Mutating a minibinder against ribosome-binding factor A

The surface covered by the binder comprised a helix near the target's C terminus, the acidic tail beyond it, and an adjoining patch of strands and loops. The target was ribosome-binding factor A from Desulfobacterales, possibly a single domain of it.

Target sequence: MKSYPRSDRISARIREEISNVLTREIKDPRLNNITVTSVKMNTNLKQARIYYCLLGDEAQKKDAANGLKSALGFIKREMARRLGLRYMPDIKFIFDESFDYSSKIDKLFNTLNKNEHEE

Starting binder sequence: SMRMLTLEEILEKGRELGRKLKKAKSNKERLRISSDFYKLVPRVRPKYQILFAQILIGLIEAFIEMRRREQQ

Predicted starting complex, target first:
Amino acid sequence: MKSYPRSDRISARIREEISNVLTREIKDPRLNNITVTSVKMNTNLKQARIYYCLLGDEAQKKDAANGLKSALGFIKREMARRLGLRYMPDIKFIFDESFDYSSKIDKLFNTLNKNEHEE
Amino acid sequence: SMRMLTLEEILEKGRELGRKLKKAKSNKERLRISSDFYKLVPRVRPKYQILFAQILIGLIEAFIEMRRREQQ
Repeated sequence: MKSYPRSDRISARIREEISNVLTREIKDPRLNNITVTSVKMNTNLKQARIYYCLLGDEAQKKDAANGLKSALGFIKREMARRLGLRYMPDIKFIFDESFDYSSKIDKLFNTLNKNEHEE
Repeated sequence: SMRMLTLEEILEKGRELGRKLKKAKSNKERLRISSDFYKLVPRVRPKYQILFAQILIGLIEAFIEMRRREQQ
């Protein structure tokens, strides 16, 4: 008998399968550069929070968020099929701020630009 | 179609970035070199994008910190 909480086992399966769906099954170009960083299930197993990042500008981040919203029904159905579930938990996609490297790169480029002649 | 970079190619591009930044004589040139590297993103598979970003950030930050220390 496994000692891991049930939510951790389900979260690991969801992370693997959602990454595969995003990479292999989604044709929306707004979603082809998404990396899933973690999946957190609530303890009653009725909601999955899927954290993601991408390396892109603010417009690409907005497009990705809109693409995920538009694809949510397809993603839930495909995930339920792959996991053998009659009903997928509610899915919420959350941009992972700890991996917001594009904002950090923008700040560094601004620093270089402000002092462009510094040797 | 656009060819994706291998991990080894990403690392070599990162080493090239470091060499070019060391040789650059102005922040305008450093910005151009860094921007050219950053334009490679469409050729970087999602699984390598965090590493790719960390290479760029790390090299720029190292340069800024080195210059800050030289000014003290």

The 72-residue binder met this surface with its second and third helices. Each variant was compared with the parent, meaning the best design up to that point. Nothing was measured at the bench: all structures and outcomes were computed.

1. With A53N and L56I, computed binding went down sharply. In the parent's third helix, A53 lay against target L55 and Y101, and L56 against target I105. The variant could not be placed reliably on the target. A larger, polar asparagine may have been a poor fit between those side chains, although L56I could also have contributed.

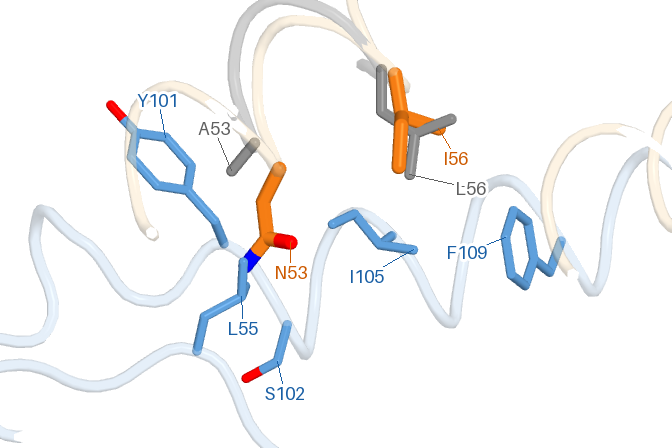
A53N and L56I overlaid on the parent's pose near target L55, Y101 and I105, with old side chains gray, new ones orange and target residues blue. The close-ups each come from a single predicted structure, whose polar contacts are dashed; only those that persist from model to model count as bonds in the text.

2. The V41T, Q49L variant underperformed in silico. Both binder positions still touched target L55, but leucine could not make the hydrogen bond that Q49 had made to its backbone. Binder I50 also lost contact with target C53. Either mutation could have been responsible.

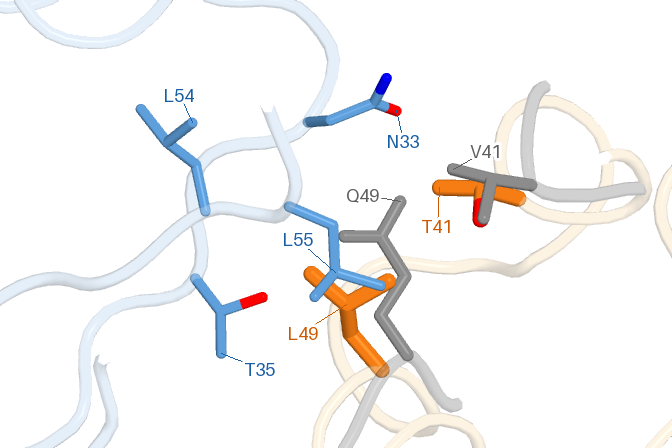
Q49L and V41T near target N33, T35 and L55.

3. I57Y with Q71R was predicted to bind more tightly and became the parent. The tyrosine kept the isoleucine's contacts with target Y101, K104, I105 and L108. At the end of the third helix, R71 formed a salt bridge with target E118, where glutamine had made no lasting contact. Binder I64 gained contacts with the target helix, while binder E61 lost its salt bridge to target K104. The broad ring and the new charge pair may both have helped.

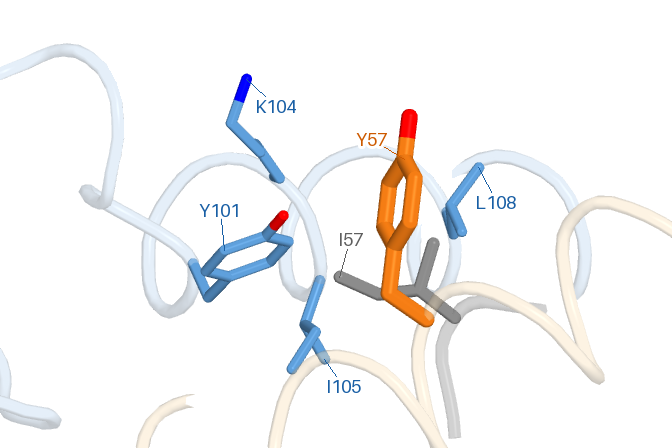
I57Y beside target Y101, K104, I105 and L108.

4. Y38S and R71Y were predicted to destabilize the complex greatly. Y38, in the binder's second helix, had covered target I105 and F109, and serine no longer reached them. Y71 gave up the salt bridge to target E118. A new bridge from binder R30 to target E119 apparently did not compensate.

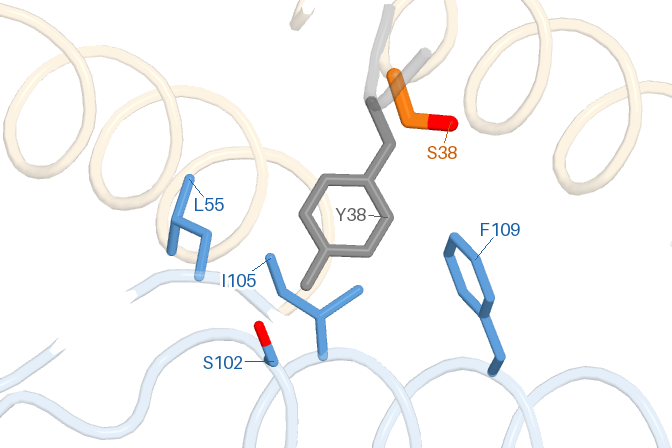
Y38S near target I105 and F109.

5. Computed binding fell steeply with A53W and R67K, and no dependable pose emerged. Tryptophan probably needed more room than alanine had occupied against target L55 and Y101. However, the variant also replaced R67, which had hydrogen-bonded to the backbone of target E119.

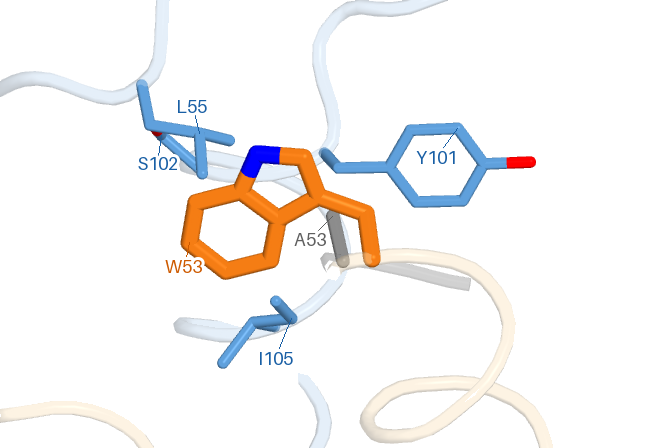
A53W overlaid on the parent's pose near target L55 and Y101.

6. The variant carrying I60E and E61K was predicted to bind more weakly. I60 had nestled among target L108, F109 and L112, a nonpolar patch where burying a charge would be costly. The binder adopted a different pose, with E60 making no steady contact and K61 only grazing target S102.

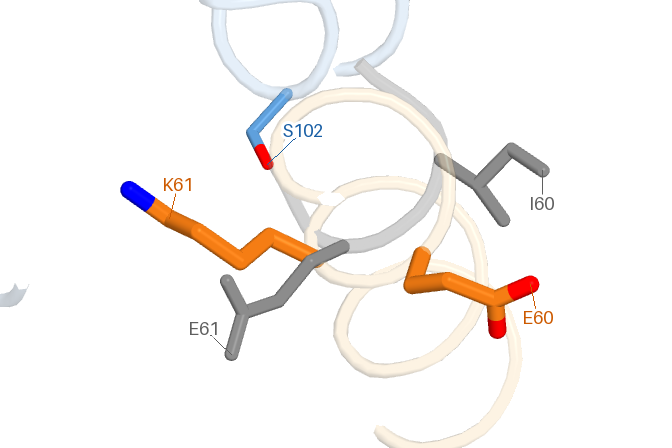
I60E and E61K near target S102, with the parent overlaid on the variant's pose.

7. I50T with L56Y underperformed by a wide margin in silico. I50 had rested against target T35, C53 and F99, and L56 against target I105. Threonine offered less nonpolar surface and tyrosine demanded more space, but the pose was too uncertain to show which mattered.

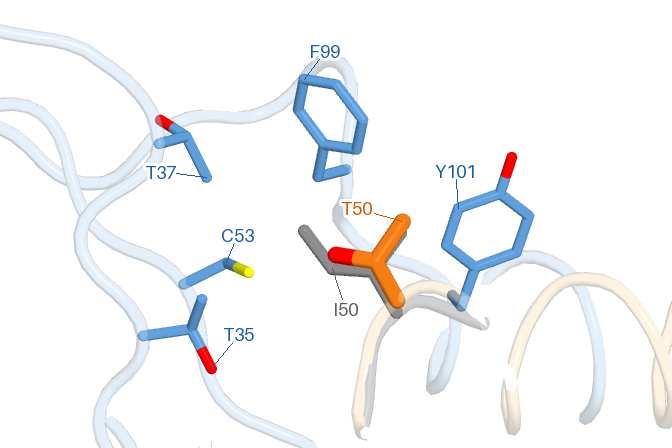
I50T overlaid on the parent's pose near target T35, C53 and F99.

8. S26Q and A53F sent computed binding far down, leaving the placement unresolved. S26, in a binder loop, had only brushed the target's tail. The likelier cause was therefore the bulky ring introduced against target L55 and Y101.

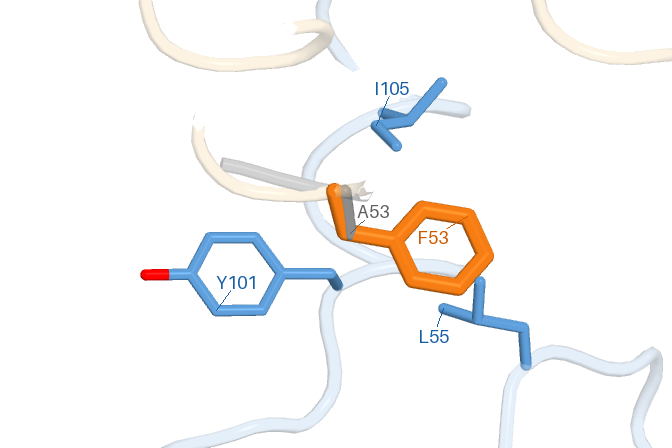
A53F overlaid on the parent's pose near target L55, Y101 and I105.

9. Together, P46D and F52M were predicted to destabilize the complex. P46, early in the third helix, had touched target N33 and made a backbone hydrogen bond to target T35, while F52 had skimmed target L55. The pose changed, and neither new residue held a contact.

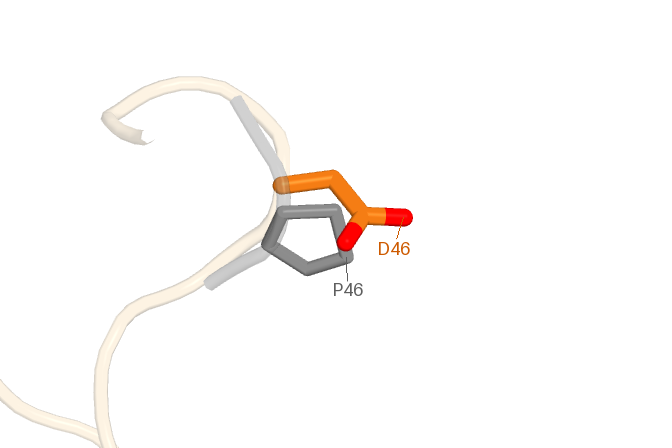
P46D, with the parent overlaid on the variant's pose and no target residue close enough to draw.

10. The Q49L, Y57F variant was predicted to bind much more weakly and had no reliable pose. It removed a polar amide beside target L55 and the hydroxyl of the ring lying along the target helix. The parent's contacts showed no hydrogen bond for either group, so they did not explain so large a loss.

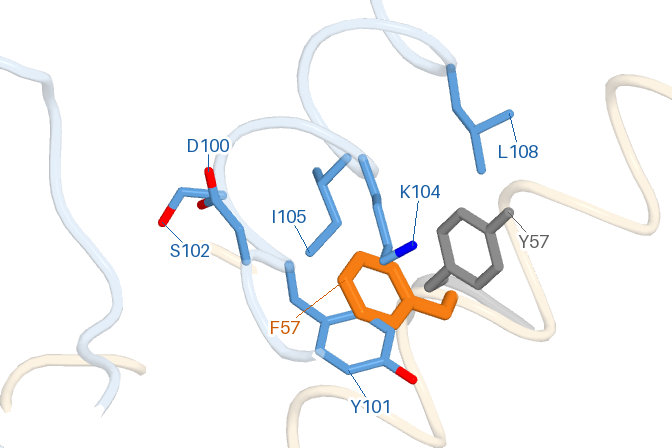
Y57F overlaid on the parent's pose near target Y101, K104, I105 and L108.

11. Computed binding dropped heavily with F52I and Y57K. In the altered pose, I52 had no stable partner, and K57 had left the target helix to graze target L55 and G56. A flexible, charged lysine was probably a poor substitute on a largely nonpolar surface that also presented target K104.

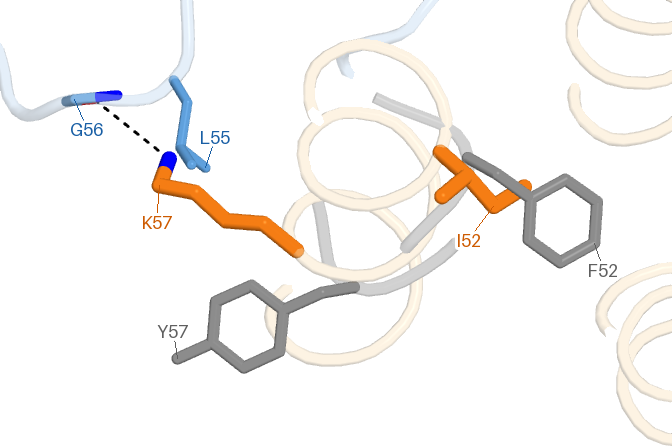
Y57K and F52I near target L55 and G56, with the parent overlaid on the variant's pose.

12. K28E with E61T underperformed the parent in silico. K28 had lain against target E116, and glutamate put a like charge there. Backbone hydrogen bonds from binder N27, K28 and R30 to the tail's E116 and E118 disappeared. Since binder position 61 only brushed target L108 before and after, repulsion was the more plausible cause.

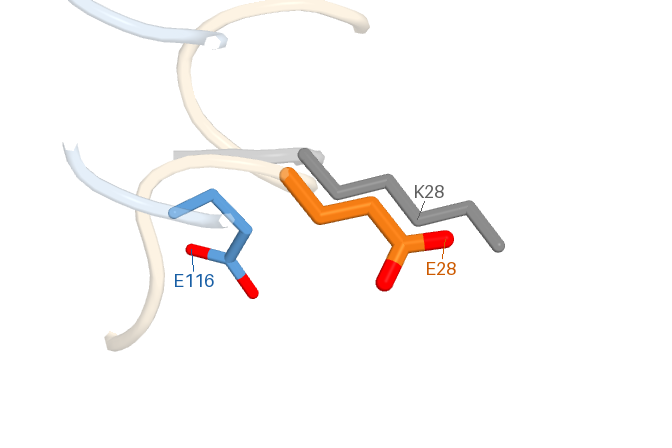
K28E beside target E116.

13. For P46F and F52L, the prediction was weaker binding. The binder again shifted, losing the proline's contacts with target N33 and T35. Neither an acidic nor an aromatic residue had preserved them, which suggested a role for proline's compact, rigid ring, although binder F52 had changed both times.

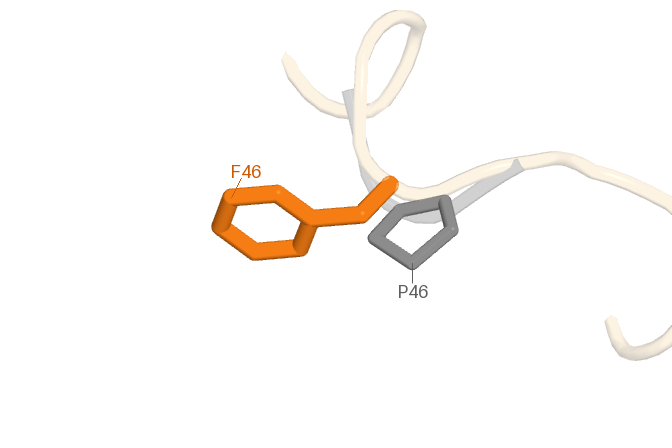
P46F, with the parent overlaid on the variant's pose and no target residue within drawing range.

14. The S35K, Q49H variant outperformed in silico and was carried forward as the parent. Binder K35 lay against target F109, which serine had scarcely reached, presumably using the hydrocarbon part of its side chain. H49 retained target L55 and added target N33, a mixed site that might suit a polar ring. Binder I64 lost contact with target L108. The two mutations' contributions could not be separated.

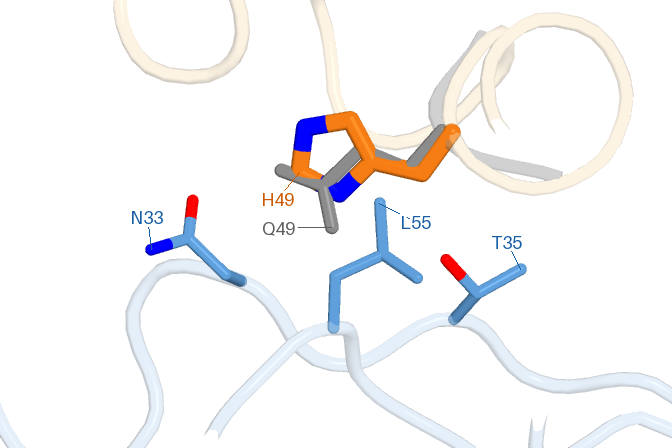
Q49H near target N33, T35 and L55.

15. A53G and I60S were predicted to destabilize the complex severely. Both removed nonpolar surface, the first against target L55 and Y101, the second against target L108, F109 and L112. Neither new residue kept a contact in the changed pose. Glycine may also have loosened the binder's helix.

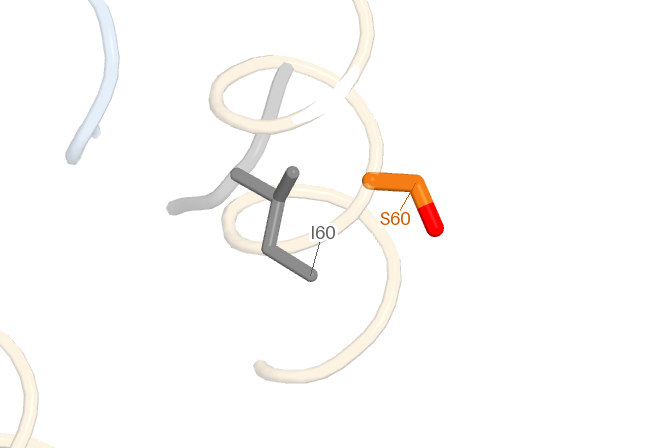
I60S, with the parent overlaid on the variant's pose and no target residue near enough to show.

16. Computed binding went down with Y57I and R71Q, which restored the starting residues. Isoleucine touched the same target residues as tyrosine, but Q71 merely grazed target E118, and binder N27 and R30 lost their hydrogen bonds to its backbone. Salt bridges gained elsewhere did not rescue the variant. This supported the Y57 and R71 pair without distinguishing between them.

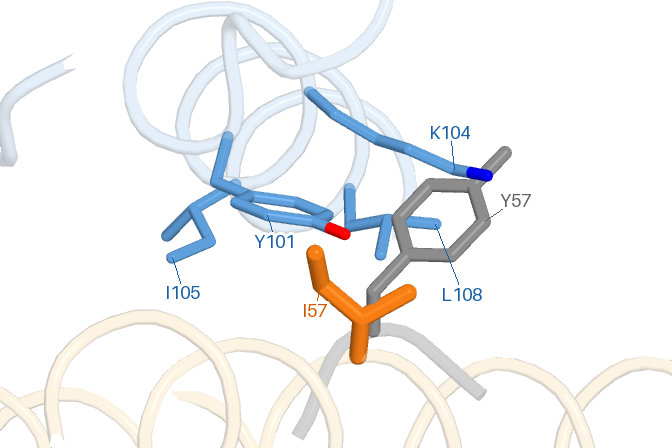
Y57I beside target Y101, K104, I105 and L108.

17. K25E combined with Y38M was predicted to bind more weakly. Methionine lost target F109 and barely reached target I105, suggesting, as serine had, that the broad ring mattered. In the binder's loop, E25 lost the lysine's faint contact with target E118 and E119, perhaps through repulsion. Several hydrogen bonds to the tail also vanished.

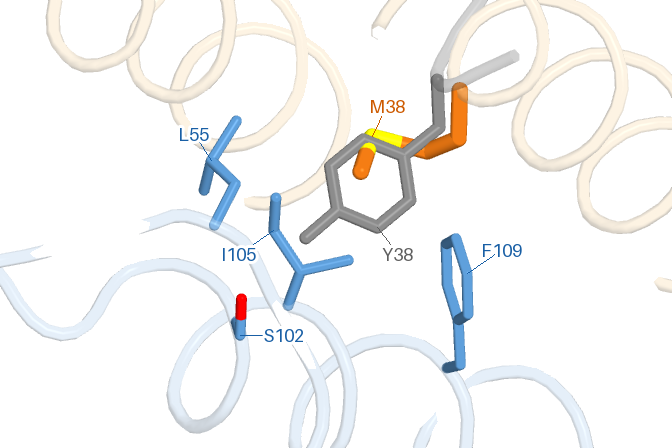
Y38M near target I105 and F109.

18. With K35Y and A53N, the variant underperformed badly in silico and could not be positioned with confidence. Binder K35 had touched target F109, so its replacement may have mattered. Still, A53N had now accompanied a large loss with two different partners, pointing again to the site against target L55 and Y101.

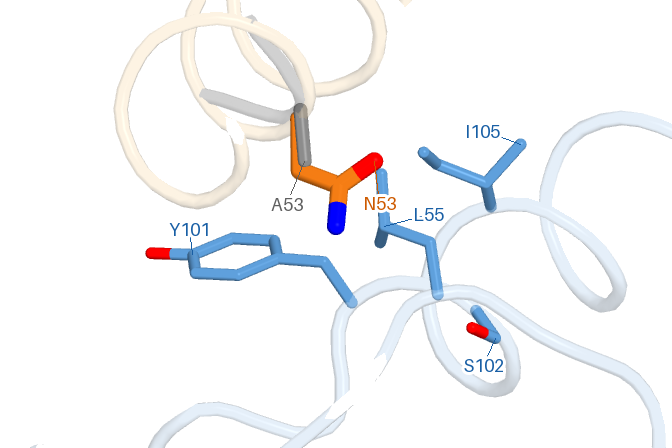
A53N overlaid on the parent's pose near target L55, Y101 and I105.

19. R30M and L56E were predicted to weaken binding greatly, and the pose was indeterminate. Methionine could not reproduce the arginine's hydrogen bond to the backbone of target E118, while glutamate replaced a leucine that had lain against nonpolar target I105. Either could have been damaging.

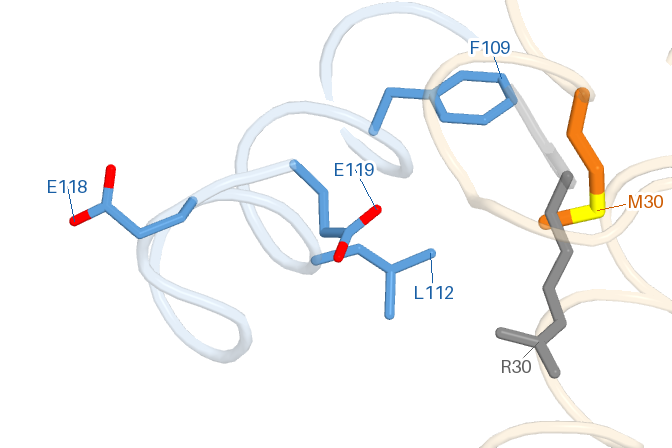
R30M near target F109, L112, E118 and E119.

The best design was variant 14, carrying S35K, Q49H, I57Y and Q71R. It was predicted to bind far more tightly than the starting binder, with a confidently modelled interface.

Final binder sequence: SMRMLTLEEILEKGRELGRKLKKAKSNKERLRISKDFYKLVPRVRPKYHILFAQILYGLIEAFIEMRRRERQ

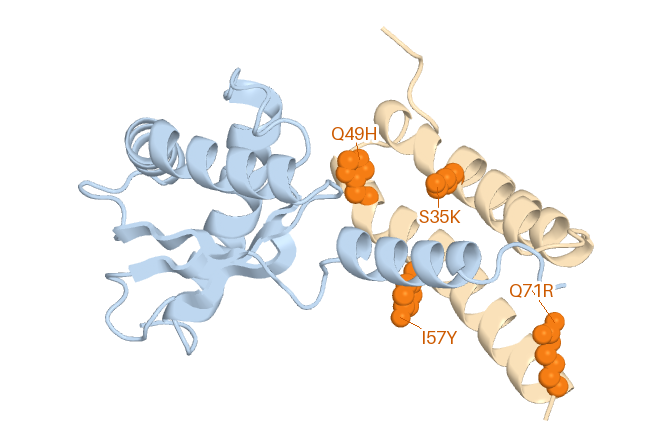
The final complex, with the target pale blue, the binder pale orange and side chains that differ from the start as orange spheres.

Because mutations came in pairs, the preference at any single position remained an inference. Along the target helix, the predictions favored nonpolar or aromatic cover for I105, L108, F109 and L112, supplied by binder Y38, L56, Y57 and I60, with K35 also reaching target F109. Binder L31 and Q54, the latter hydrogen-bonded to target Y101, contributed contacts but were never varied. Against target L55 and Y101, the predictions favored alanine at binder position 53, since larger residues and glycine all accompanied large losses. On the neighbouring strands and loops, they favored binder P46, a polar ring at H49 and nonpolar I50.

Toward the acidic tail, the predictions favored basic residues and hydrogen bonding: binder K28, R30, R67 and R71, together with N27. They disfavored acidic residues facing that tail, charged or small polar residues replacing the helix's nonpolar cover, and any departure from alanine that was tried at binder position 53.